# Design review: a minibinder against a PadR N-terminal domain protein

The starting design was a 63-residue helical minibinder, modelled against a transcription regulator PadR N-terminal domain-containing protein from Phycisphaerae.

Target sequence: MDFSQDLIRGSVVPIVLALLRNRPMYGYEMVKLVNARTKGRLEWKEGTLYPTLHRLQSLGLVSARWADAPADEAPGRKRKYYSITRKGRTELARRTQEWSQFSLSVNALLLGGRL

Starting binder: GDIMTFEEAKEIILEIVNDYGIKKISDEDFKIVAKLLKDGEKDLAEKVLKKIYRKYLKENKNQ

Modelled complex:
Amino acid sequence: MDFSQDLIRGSVVPIVLALLRNRPMYGYEMVKLVNARTKGRLEWKEGTLYPTLHRLQSLGLVSARWADAPADEAPGRKRKYYSITRKGRTELARRTQEWSQFSLSVNALLLGGRL
Amino acid sequence: GDIMTFEEAKEIILEIVNDYGIKKISDEDFKIVAKLLKDGEKDLAEKVLKKIYRKYLKENKNQ
């Protein structure tokens, strides 16, 4: 089942920040991880993800640097690794709470009624 | 607040092709994708990027 682009695009920012909470990652690595964890149901588009990463960087929510890939990947290839900033962690907490309240509200209206 | 420059669009494309191991992209394809990203045409940009990636995979399957 494929989700609408409106739904997917609305979740990209908080998910990116959540992925980066634990360690730096590059864009394609994020795509692979999201695909694996959602069994392919949240298929991120490169035309959405990469502009979002650049916007998050311009807002100071993530930082980026070019670095060598881990030794178990193709040698000699540099990747642009993103890291969450302190401002990014604050935004992640805000977005996580917002999502929790939003999803509860939507579920109450869509799923909870016998009306 | 989310205006993208043409230079930023070019950097995004270079990051994408590098991440996916795409070694060549035509100047025409590069310019098309950069324009679409700059203009916020995300769905059209994605269609062109997928076309580029399919061409790359086809070329590498023949090796």

The binder's first helix made most of the interface. Its I12, I16, D19 and Y20 lay along a surface formed by target Y26, Y28, E46, Y50, P51 and H54. Binder E15 hydrogen-bonded to target H54 and Y82, while binder N18 reached target R77 to R79. From the third helix, binder D43 formed salt bridges with target R9 and K45, and binder E46 hydrogen-bonded to the backbone of target E46 and G47, despite the nearby like charge.

All structures and binding outcomes here were computed, not measured. Each step changed the binder of the parent complex, the parent being the best design so far.

## 1. I16L and L37V

The binder with I16L and L37V was predicted to underperform the parent by a wide margin. L16 kept isoleucine's contact with target Y50 and also reached target E46, while the shorter V37 gave up a faint touch on target G47 and P51. Binder E46 lost its hydrogen bonds to the target backbone, suggesting that these conservative swaps disturbed the seating of the third helix.

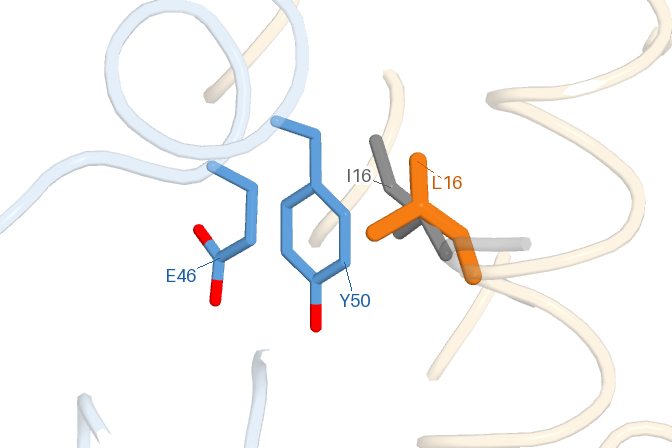
I16L beside target E46 and Y50, with the old side chain gray, the new one orange and target residues blue. Throughout, dashed lines are the polar contacts of just the one model drawn; only those that persist from model to model count as bonds in the text.

## 2. E15Q and I16L

For E15Q with I16L, the computed result was a large loss relative to the parent. The variant could not be placed reliably on the target. E15 had hydrogen-bonded to target H54 and Y82 beside K80, a setting that plausibly favors a carboxylate over a neutral amide, though I16L may have shared the blame.

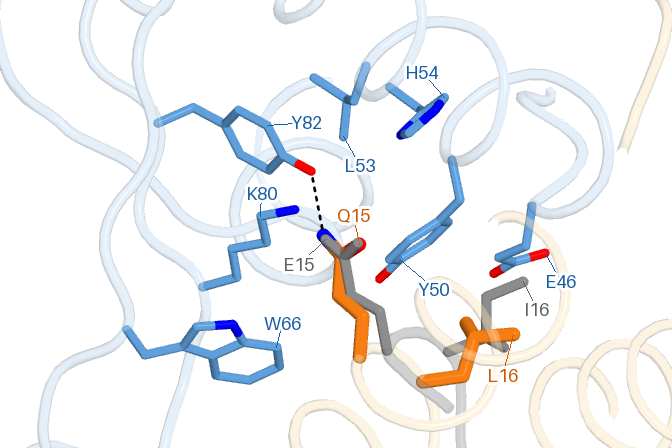
E15Q and I16L with target E46, Y50, H54, K80 and Y82.

## 3. K42I and E46A

With K42I and E46A made, predicted recognition of the target deteriorated. I42 settled against target G47, which the lysine had only grazed. Alanine at binder position 46 removed a charge repulsion, but also the backbone hydrogen bonds and the packing against target K45, which may have been worth more.

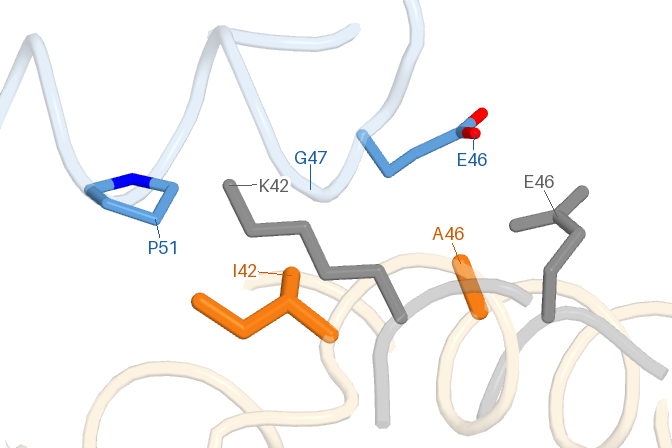
E46A and K42I near target E46, G47 and P51, with the old binder laid onto the new pose.

## 4. E15R and E46Q

The binder with E15R and E46Q was a much weaker predicted hit than the parent. No dependable binding mode emerged. Arginine put a long, positive side chain where glutamate had sat beside target K80, a likely mismatch, although its effect could not be separated from that of E46Q.

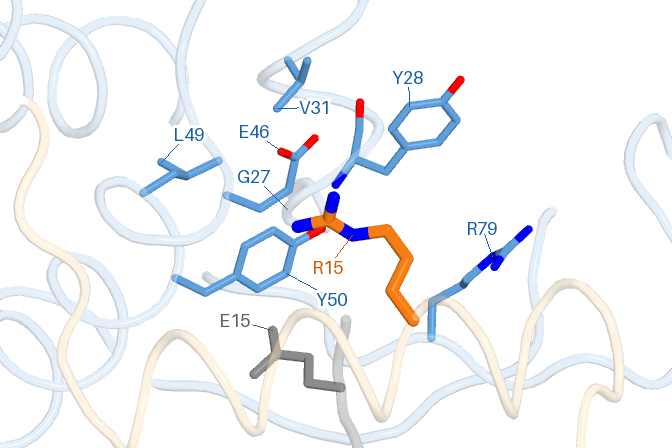
E15R among target Y28, E46, Y50 and R79, with the variant laid onto the parent's pose.

## 5. Y20N and L49I

As for Y20N and L49I, the binder ended up binding far worse in the model. N20 kept a hydrogen bond to target E46 but lost the tyrosine's packing against target Y28 and E46. Position 49 remained marginal, so the shortened side chain at 20 seemed the likelier cause.

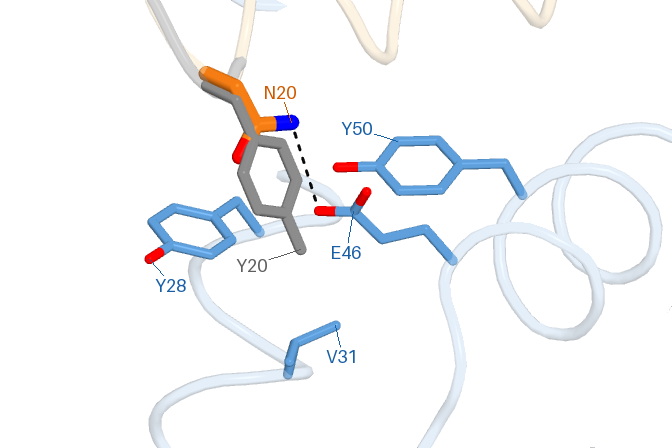
Y20N with target Y28, V31, E46 and Y50.

## 6. E15M and Y20M

The binder carrying E15M and Y20M fell far short of the parent in predicted binding. Its position on the target was uncertain. Methionine could not readily replace the hydrogen bonds from E15 to target H54 and Y82, or from Y20 to target E46, and either loss could have mattered.

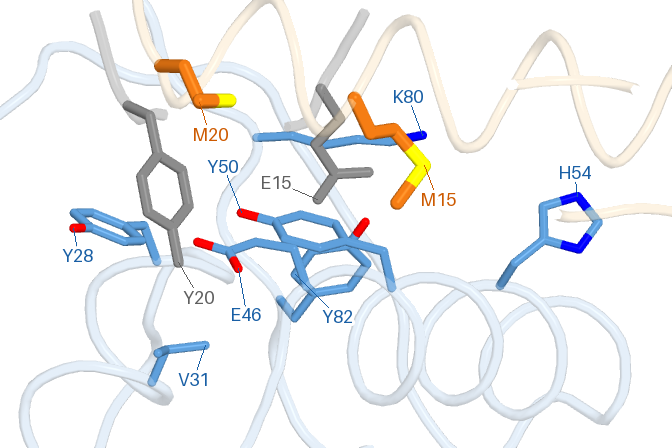
E15M and Y20M with target Y28, E46, Y50, H54, K80 and Y82.

## 7. Y20R and E46A

The Y20R and E46A variant showed a loss in computed binding relative to the parent. R20 looked well matched, lying against target Y28, hydrogen-bonding to it and forming a salt bridge with target E46. Binder A46, however, made no lasting contact. As in step 3, the missing glutamate may have masked a useful companion change.

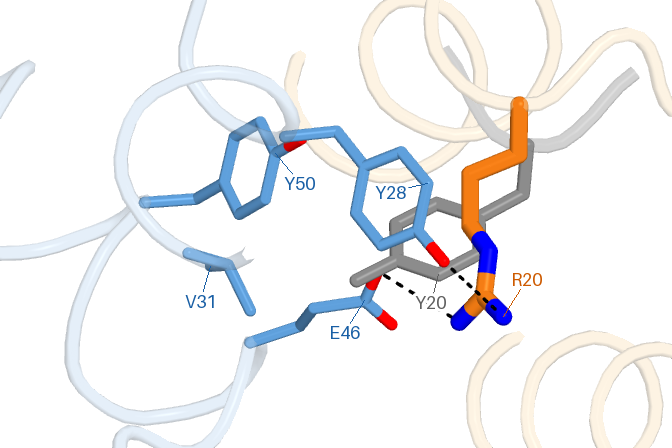
Y20R with target Y28, V31, E46 and Y50.

## 8. M4E and Y20F

Making M4E and Y20F weakened predicted recognition of the target. F20 kept the ring against target Y28 and E46 and reached Y50, but had no hydroxyl to bond with target E46. E4 lost methionine's light touch on target P51, which binder I3 now contacted. Extra nonpolar contact apparently did not make up for these losses.

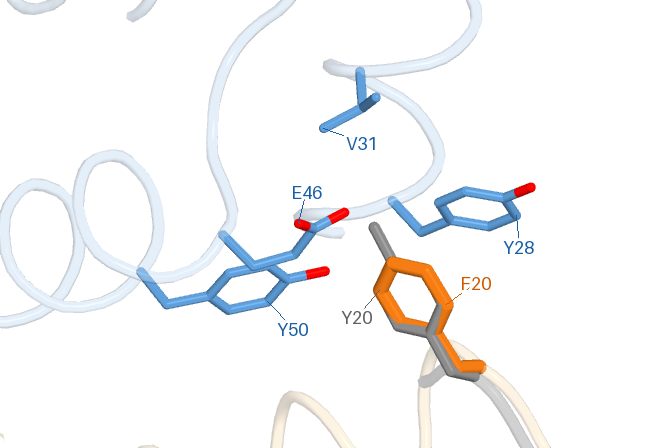
Y20F with target Y28, V31, E46 and Y50.

## 9. Y20R and K42I

The binder with Y20R and K42I was a far stronger predicted hit and became the new parent. R20 hydrogen-bonded to target Y28 and replaced tyrosine's neutral hydrogen bond to target E46 with a salt bridge. I42 rested against target K45 and G47, and binder Y53 gained packing and a hydrogen bond with target E46.

Each change had already appeared in a weaker design alongside E46A. Either that alanine had been costly or the two changes needed each other, and neither could take sole credit.

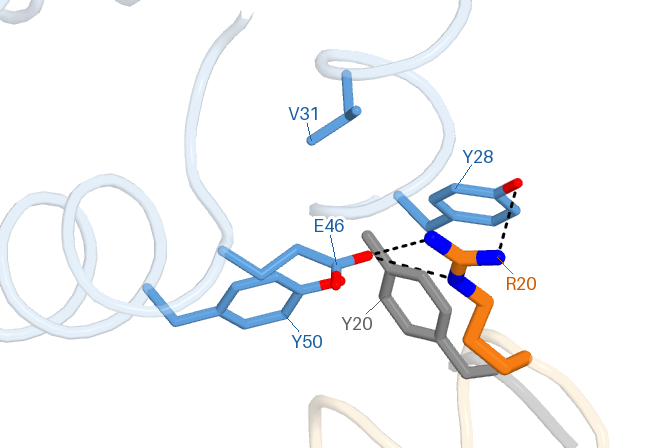
Y20R with target Y28, V31, E46 and Y50.

## 10. R20W and L49R

With R20W and L49R, the binder ended up with much worse modelled binding. W20 covered target Y28 and E46 but lost arginine's polar bonds, while R49 supplied a replacement salt bridge to target E46. The hydrogen bonds from binder Y53 to target E46 and from binder N18 to target K78 also disappeared. A positive charge nearby was apparently not enough to preserve the arrangement.

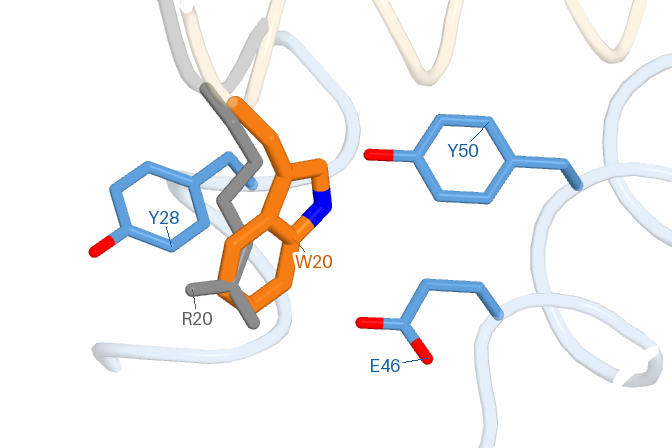
R20W with target Y28, E46 and Y50.

## 11. E8R and D43G

The binder with E8R and D43G was predicted to roughly match the parent, and neither change was kept. R8 reached target H54 from a previously idle position, while G43 gave up the salt bridge to target K45. That bridge may have been dispensable, or the two effects may have cancelled.

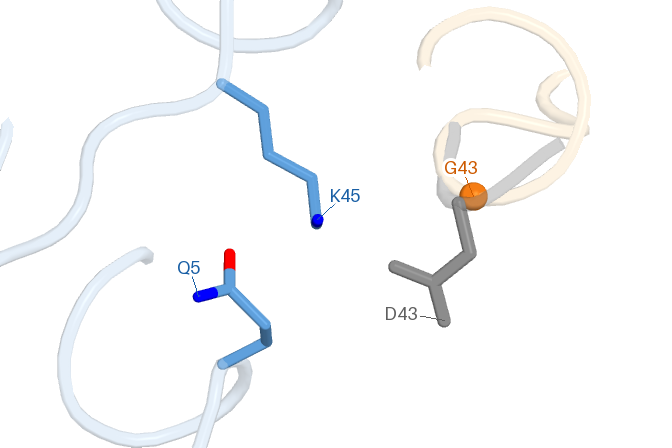
D43G with target Q5 and K45.

## 12. E8Q and R20V

For E8Q with R20V, the result was a steep drop in predicted binding. Position 8 stayed clear of the target. V20 still touched target Y28 but could not pair with target E46. The binder shifted, losing the I42 and D43 contacts with target K45 and the Y53 hydrogen bond, which suggested that R20 helped hold the wider interface in register.

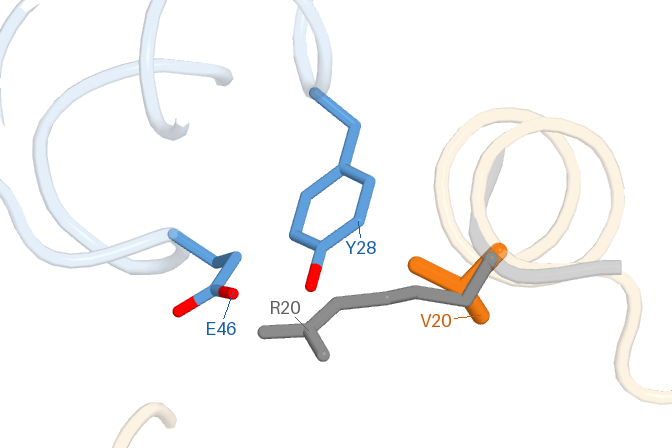
R20V with target Y28 and E46.

## 13. I16F and E46Q

Once I16F and E46Q were made, modelled recognition deteriorated sharply. Binder Q46 looked reasonable, keeping the backbone hydrogen bond and turning the repulsion with target E46 into another hydrogen bond. F16, however, lost isoleucine's contact with target Y50, binder D19 stopped packing against that ring, and the N18 and Y53 hydrogen bonds to target K78 and E46 broke. The bulkier phenylalanine may have pushed the first helix out of place.

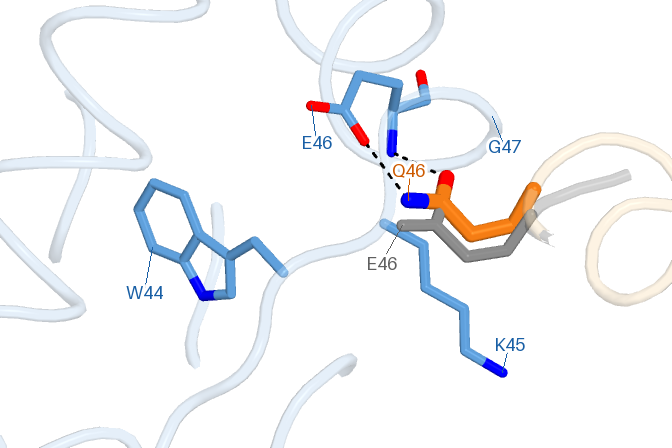
E46Q with target W44, K45, E46 and G47.

## 14. R20K and I22Y

The binder with R20K and I22Y was a much weaker computed hit than the parent. K20 kept the salt bridge to target E46 but not the hydrogen bond to target Y28, and binder Y53 came away from target E46. Y22, like isoleucine, only brushed target R77. Arginine's flat guanidinium group may have offered a fit that charge alone could not, though I22Y was not excluded as a cause.

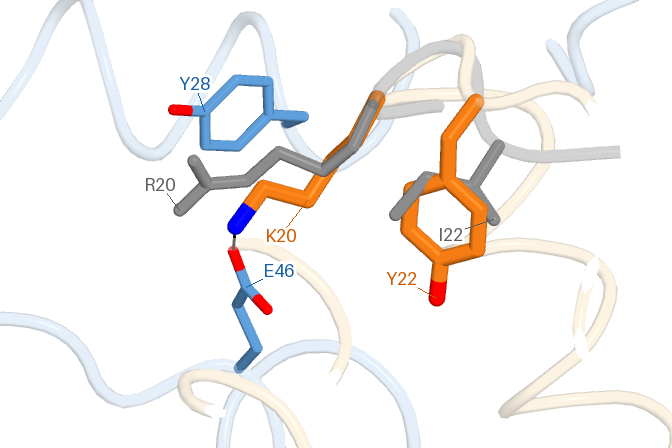
R20K and I22Y with target Y28 and E46.

## 15. F6L and V17L

As for F6L and V17L, the binder ended up with better predicted binding and became the new parent. Neither first-helix position contacted the target before or after. Binder E46 regained its hydrogen bond to the backbone of target G47, while I42 left target K45. These small shifts did not clearly explain the gain, and altered packing within the binder was only a possibility.

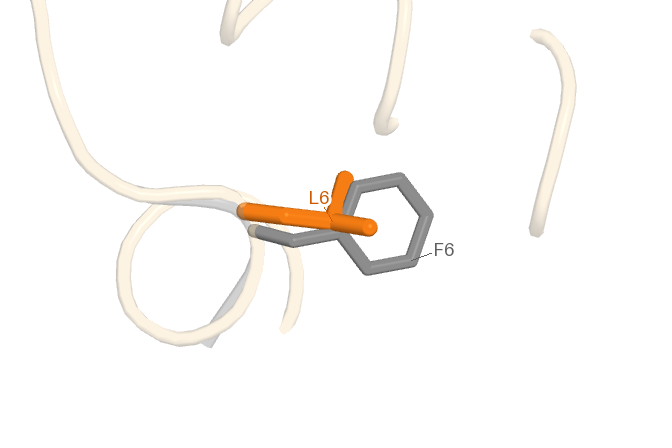
F6L, with no target residue close enough to be drawn.

## 16. I16F and R20N

The binder with I16F and R20N was predicted to underperform the parent badly. It had no trustworthy placement on the target. The changes removed both isoleucine's fit against target E46 and Y50 and arginine's salt bridge, consistent with the losses in steps 5 and 13.

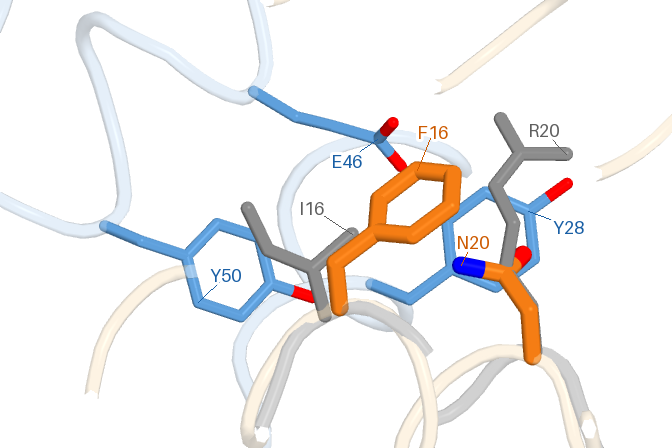
R20N and I16F with target Y28, E46 and Y50, the variant laid onto the parent's pose.

## 17. K24T and I25V

For K24T with I25V, the computed result was near parity, and the parent was retained. Both loop positions stayed off the target before and after, which probably explained the tolerance.

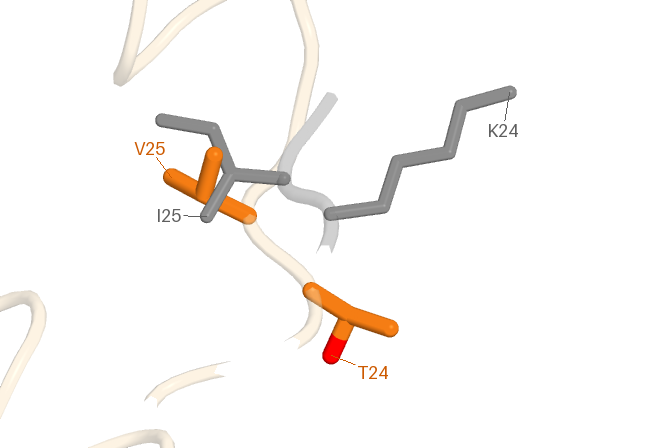
K24T and I25V, with no target residue close enough to be drawn.

## The final design and what the target wants

The best design came from step 15 and carried F6L, V17L, Y20R and K42I. It had a confidently modelled interface and far better predicted binding than the start.

Final binder: GDIMTLEEAKEIILEILNDRGIKKISDEDFKIVAKLLKDGEIDLAEKVLKKIYRKYLKENKNQ

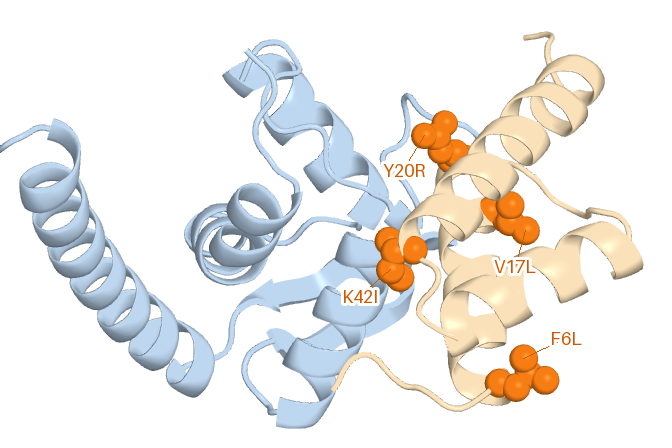
The final complex, with the target pale blue, the binder pale orange and side chains that differ from the start as orange spheres.

The predictions favored a first helix fitted closely to the target's tyrosines. Binder I12 supplied aliphatic packing against target P51 and H54, and I16 against target E46 and Y50. Acidic E15 bonded to target H54 and Y82, and D19 to target Y50 and the G27 and Y28 backbone, while N18 held the backbone of target K78. Position 20 did best as arginine, long enough to lie against target Y28 and pair with target E46.

On the third helix, the predictions favored hydrophobic I42 against target G47, glutamate at 46 bonded to the target backbone, and Y53 bonded to target E46. Outer salt bridges linked binder D2, D43 and K50 to target R55, K45 and E43, respectively. Away from the interface, the leucines at 6 and 17 helped as a pair.

Since changes always came in pairs, the warnings are inferences. The predictions argued against replacing binder E15, putting leucine or phenylalanine at 16, trading R20 for a short, aromatic or merely positive side chain, and removing binder E46 just to relieve its charge repulsion.